Q: The target is antibiotic biosynthesis monooxygenase from Saccharopolyspora: MRGIDEVVPGIERPGLVRYRLRGSIVAPDQRPANLVAVRTVDTDGHDAARHLVTDVHDRIAGPPLPQGLVAAHFHISTDGTRVLLYEEWTDAESATTSTHHTEPLTPSNLYHLHRSLTRVS

The starting binder is a nanobody: QVQLVESGGGSVQAGGSLRLSCAASGSSFRIHGAGWYRQAPGKQRELVAAINPRGKTDYADFVKGRFTISRDNAKNTVYLQMNSLKPEDTAVYYCKAALRDPRGGLFYTLYWGQGTQVTVSS

A model of the two together, with the target as the first chain:
């Protein structure tokens, strides 16, 4: 657990973090994506970031291969202190089932790709 | 175009054996991780066996030691040896693999094979 230092309460963090794409897993024969997951983790420099990307990438591209994955894109920040994994999934169940493949990246944010609804009821 | 090509399916009597093969054709793409799946009519596709790039394997509980997944990296091929076949093993068997892009690095494409029918009669 890391303590929060002398951060002033209520301060916004309008940070621009620049990333470079370092790897991808794509499934061109998959159905269209309906959902996006974004995961991040802080790392101690470029070597740690590359090791983490390799490790997570190998878990996703290893058995069991994810069922509803449309794409996963691995980014490392230009200063090497953060990894971002951008995932596209056919459905929330598939994304949730595969969460253990992405440790230690911190909690995913799940977004439906359409602003209102993903299906007609 | 890169394709995964399954072969080795067919009809056998209960207790028989088949060996399925899954090869990546038409490119320098290398099979990284792979798995065999099966789908019987009206059922969901289910994992049968999986193998990682270094040969570590994982099996569904229903296999019960009857099937063996293996790989030959020189031939860029993954196999499923199926022994002691039962009628409930009747299904279309699909290979799914992560293929490493010839550009190197961490750029992979996941493909399904087209499937091969396995029919086990009593």
């Amino acid at each position: 657990m890391r303590g929060i230092d002398e951060v002033v309460p209520g301060i916004e963090r309008p940070g621009l973090v620049r990333y470079r794409l370092r790897g991808s897993i794509v499934a061109p024969d998959q159905r269209p994506a309906n959902l996006v997951a974004v995961r991040t983790v802080d790392t101690d420099g470029h070597d740690a970031a590359r090791h983490l990307v390799t490790d997570v990438h190998d878990r996703i591209a290893g058995p069991p291969l994810p069922q509803g994955l449309v794409a996963a894109h691995f980014h490392i920040s230009t200063d090497g202190t953060r990894v971002l994994l951008y995932e596209e999934w056919t459905d929330a169940e598939s994304a949730t089932t595969s969460t253990h493949h992405t440790e230690p990246l911190t909690p995913s944010n799940l977004y439906h790709l359409h602003r209102s609804l993903t299906r007609v009821s | 175009q890169v394709q995964l090509v399954e072969s080795g399916g067919g009809s056998v009597q209960a207790g028989g054996s088949l060996r399925l093969s899954c090869a990546a054709s038409g490119s320098s793409f290398r099979i990284h991780g792979a798995g065999w799946y099966r789908q019987a009519p009206g059922k969901q596709r289910e994992l049968v066996a999986a193998i990682n790039p270094r040969g570590k394997t994982d099996y569904a509980d229903f296999v019960k030691g009857r099937f063996t997944i293996s790989r030959d990296n020189a031939k860029n091929t993954v196999y499923l040896q199926m022994n002691s076949l039962k009628p409930e093993d009747t299904a279309v068997y699909y290979c799914k693999a992560a293929l490493r892009d010839p550009r190197g690095g961490l750029f992979y494409t996941l493909y399904w094979g087209q499937g091969t029918q396995v029919t086990v009669s009593s």

A: All the structures and binding effects that follow are computed predictions, not measurements.

Q: Tell me whether A50I in CDR2, numbering sequentially along the chain, affects how the nanobody binds.

A: It seems to: predicted binding weakens sharply. A50 rests against target P63, whereas the variant has no reliable binding pose. Isoleucine may be too bulky here, so the starting design remains the template for the next step.

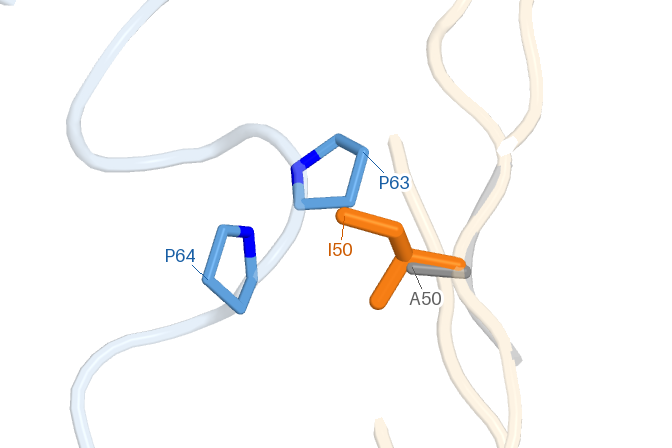
A50I overlaid on the earlier pose near target P63 and P64, with the old side chain gray, the new one orange and target residues blue. Dashes in these pictures mark polar contacts in a single prediction; the description keeps to bonds found in a majority of the models.

Q: Does T109M in CDR3 confer improved recognition of the target?

A: Yes, predicted recognition improves, and this becomes the template. Both side chains touch target V26 and P28, which methionine may cover better. Nearby, binder Y111 reaches target D29, F107 trades target G23 for V26, and L106 loses target V53.

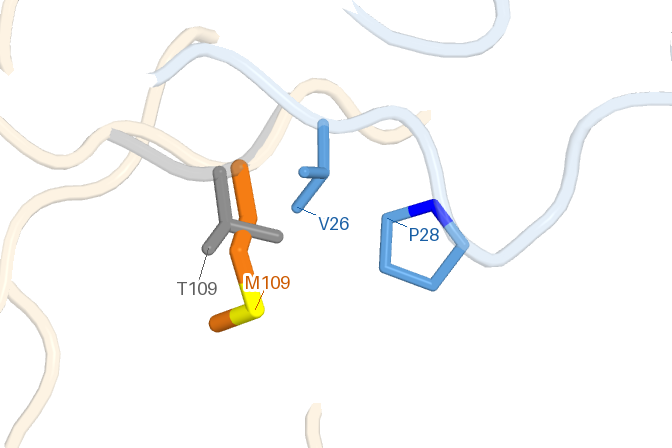
T109M beside target V26 and P28.

Q: What happens to affinity when L110F is introduced into CDR3?

A: Predicted affinity falls steeply, so leucine stays. L110 lies against target I25, A27 and P66 and shares a backbone hydrogen bond with V26. The variant cannot be placed convincingly, perhaps because this template accommodates the ring poorly.

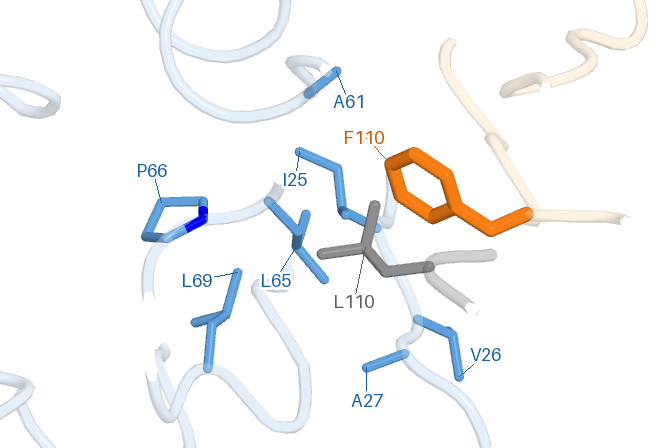
L110F among target I25, V26, A27 and P66.

Q: Does Y108V in CDR3 improve complementarity at the interface?

A: Yes, modelled binding improves, and V108 joins the template. Valine keeps tyrosine's backbone hydrogen bonds to target S24 and V26 and its packing against I25 and H57, although both this position and binder A98 lose target A61. Valine favors an extended backbone, which may suit pairing with the target's strand.

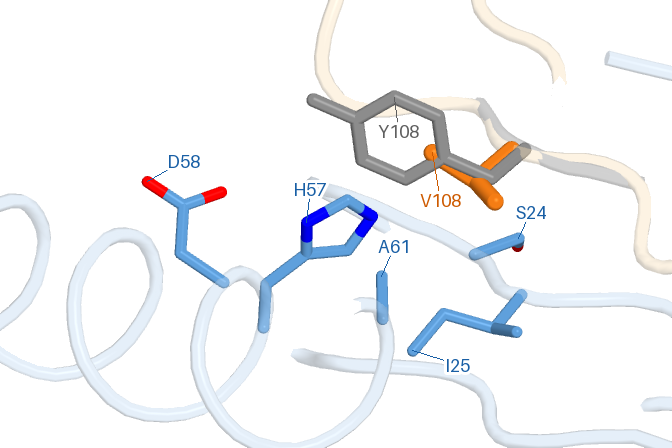
Y108V with target S24, I25, H57 and A61.

Q: Tell me whether F107M, next door, affects binding.

A: It doesn't appear to in the predictions, so F107 stays. Phenylalanine touches target S24 and V26, while methionine runs along L21 through S24, and binder L110 gains target P63. One hydrophobic arrangement seems about as useful as the other.

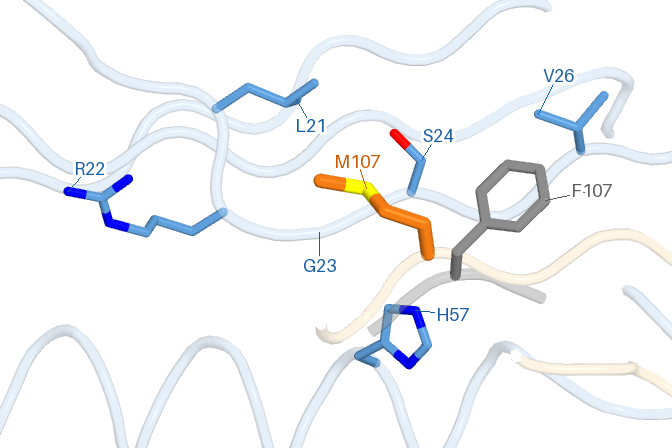
F107M alongside target L21 through S24 and V26.

Q: Does L106E in CDR3 confer improved recognition?

A: No, predicted recognition is far worse, and leucine is retained. L106 nestles against T54 and H57 on the target's helix, while its backbone hydrogen-bonds to S24 and H57. Glutamate yields no dependable pose, plausibly because partly burying a charge there is costly.

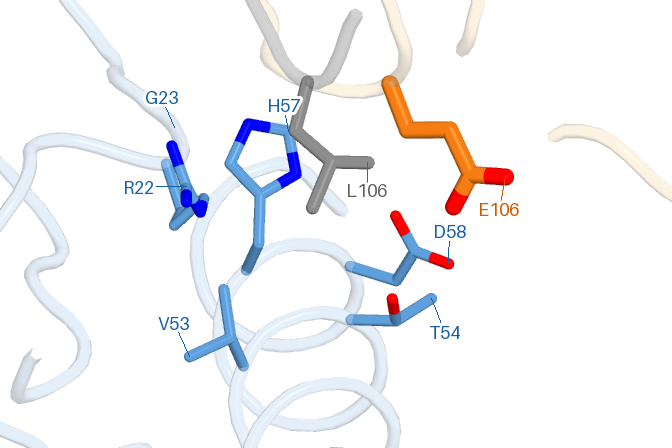
L106E overlaid on the earlier pose near target V53, T54, H57 and D58.

Q: What happens to affinity with F107I?

A: Predicted affinity falls, leaving the template unchanged. Isoleucine keeps the contact with target S24 but loses V26, without the compensating contacts methionine makes. Its shorter, branched shape may lack the reach.

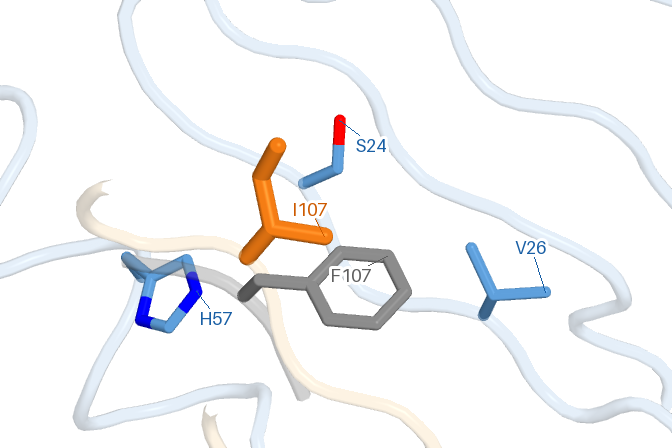
F107I near target S24, V26 and H57.

Q: Does R100F in CDR3 improve complementarity?

A: No, modelled binding worsens greatly, so arginine stays. The variant has no trustworthy pose, yet R100 makes no persistent contact with the target. The contacts don't explain this result.

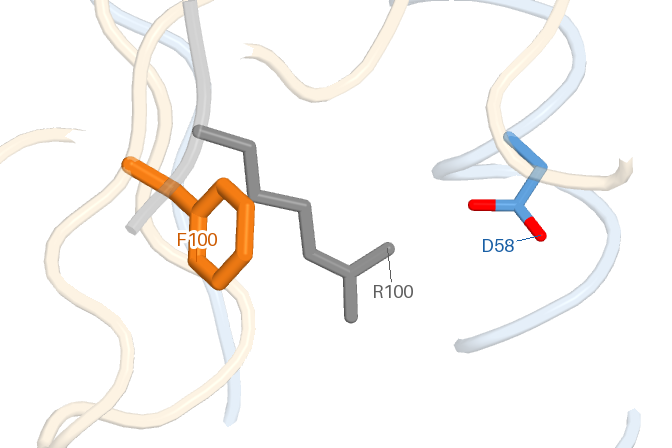
R100F near target D58.

Q: Tell me whether the reversion M109T affects binding.

A: It seems to: predicted binding improves, and threonine returns to the template. It keeps target P28 and gives up methionine's contact with V26, which hardly explains a gain. The neighboring binder residue is now V108, so the preference may depend on context.

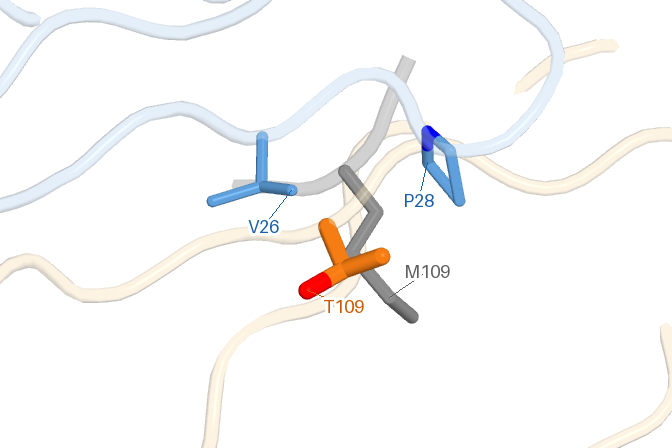
M109T beside target V26 and P28.

Q: Does G35T in CDR1 confer improved recognition?

A: No, predicted recognition worsens, and glycine is kept. G35 grazes target P63, and threonine only brushes P63 and P64. Binder L110 gains target A27, but binder P53 loses target D58, and R54 loses its salt bridges to target D55 and D58. The added bulk may shift CDR2 away from the helix.

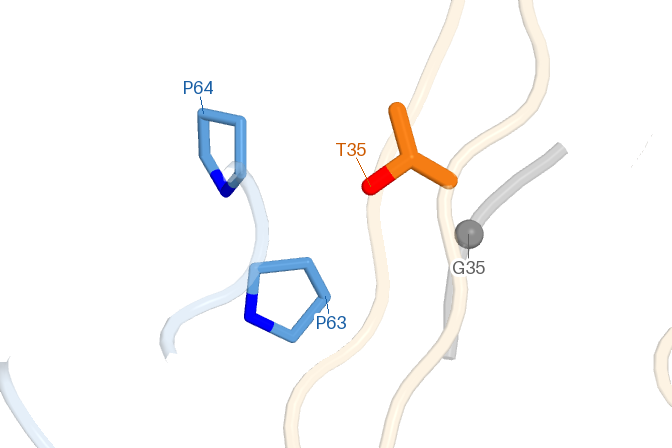
G35T near target P63 and P64.

Q: What happens to affinity when L110F is introduced into the current template?

A: Predicted affinity holds about steady, and the substitution is not adopted. Leucine now touches target L65, while phenylalanine adds I25, P28 and P63. However, binder positions 108 and 110 lose their backbone hydrogen bonds to target V26, V108 loses target H57, and T109 loses target P28. Gains and losses may cancel, and the contrast with the earlier step suggests that tolerance for the ring depends on its neighbors.

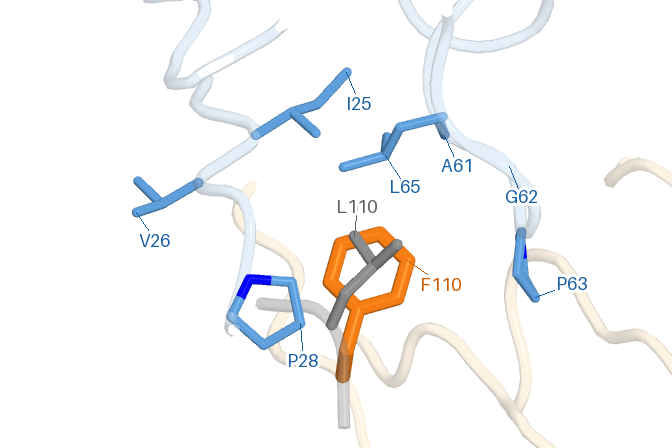
L110F among target I25, V26, P28, P63 and L65.

Q: Does L110I improve complementarity?

A: No, computed binding worsens, so L110 remains. Isoleucine preserves the backbone bond to target V26 but exchanges L65 for I25 and A27, and binder W112 stops packing against target D29. As the two side chains are the same size, shape probably matters.

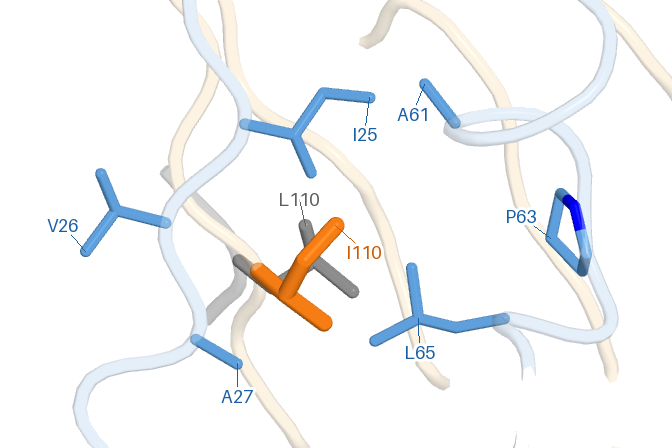
L110I among target I25, V26, A27 and L65.

Q: Tell me whether G104R in CDR3 affects binding.

A: It doesn't appear to: predicted binding is about the same, and the template keeps glycine. Neither residue engages the target consistently, so the new charge presumably finds no partner.

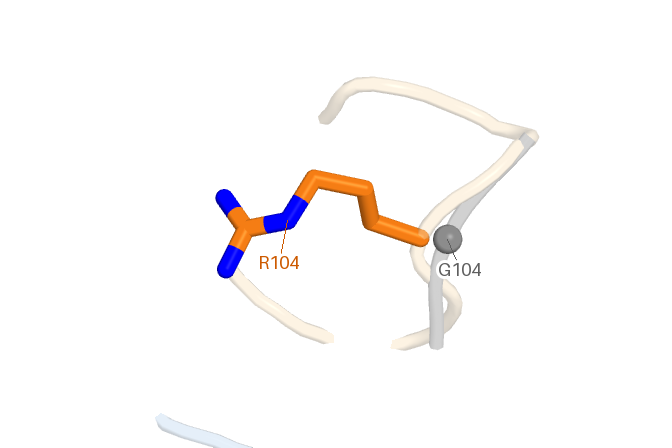
G104R, with no target residue close enough to be drawn.

Q: Does G33F in CDR1 confer improved recognition?

A: No, predicted recognition worsens, and G33 stays. Glycine skims target G62 and P63, while phenylalanine presses against both, plus D58 and A61. Meanwhile, binder L47 moves from target P64 to P63, binder P53 loses target D58, and R54 loses its salt bridge to target D55. The extra packing apparently fails to repay the disturbance to CDR2.

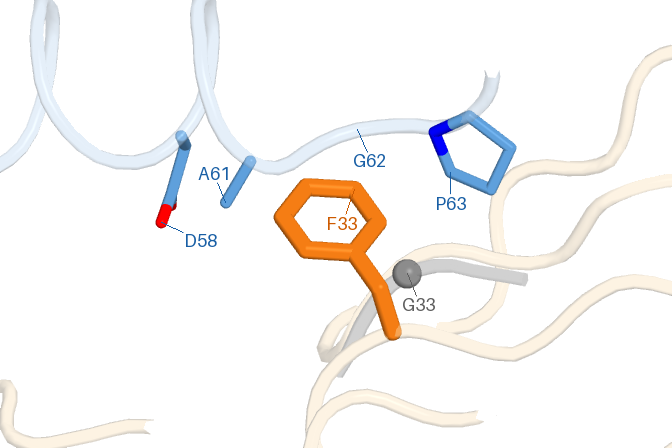
G33F with target D58, A61, G62 and P63.

Q: What happens to affinity when R54H is introduced into CDR2?

A: Expected affinity holds roughly steady, and arginine is retained. Its salt bridges to target D55 and D58 give way to a hydrogen bond from histidine to D58. A polar contact may suffice, so lost salt bridges alone probably don't explain G35T or G33F.

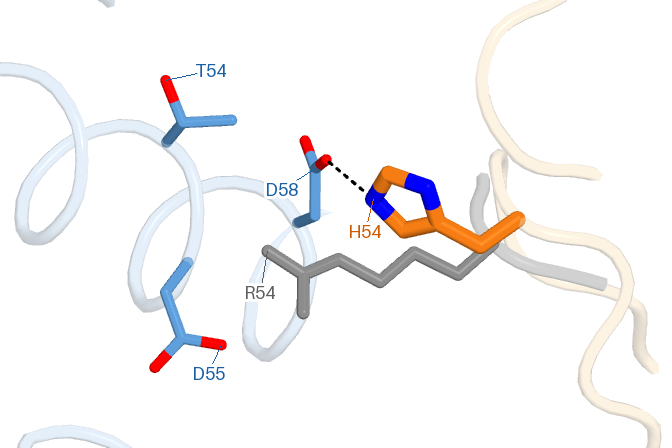
R54H near target T54, D55 and D58.

Q: Which design is best overall?

A: The one carrying only Y108V, since position 109 is back to threonine. It is predicted to bind far better than the start: QVQLVESGGGSVQAGGSLRLSCAASGSSFRIHGAGWYRQAPGKQRELVAAINPRGKTDYADFVKGRFTISRDNAKNTVYLQMNSLKPEDTAVYYCKAALRDPRGGLFVTLYWGQGTQVTVSS

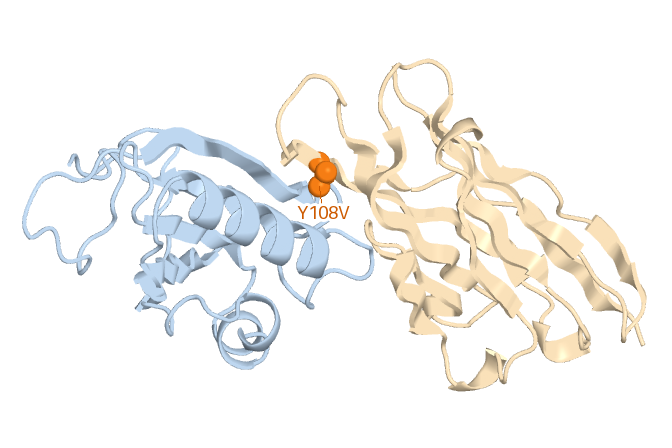
The whole final complex, with the target pale blue, the binder pale orange and the Y108V side chain as orange spheres.

Q: What does this target want from a binder?

A: The predictions favor a CDR3 that pairs with the target's R22 to V26 strand through the backbones of binder residues 106, 108 and 110. They prefer leucine at 106, phenylalanine or methionine at 107, valine at 108 with threonine beside it at 109, and leucine at 110, where phenylalanine is tolerated only in one context.

Around that core, modelled polar contacts meet the target's acidic residues: binder H32 reaches D58, R54 reaches D55 and D58, and K96 and W112 reach D29. Histidine also serves at binder position 54, while framework Y37 and L47 cover target P63 and P64.

On the binder, the predictions argue against extra bulk at 33, 35 and 50, glutamate at 106, isoleucine at 107 or 110, and phenylalanine at 100.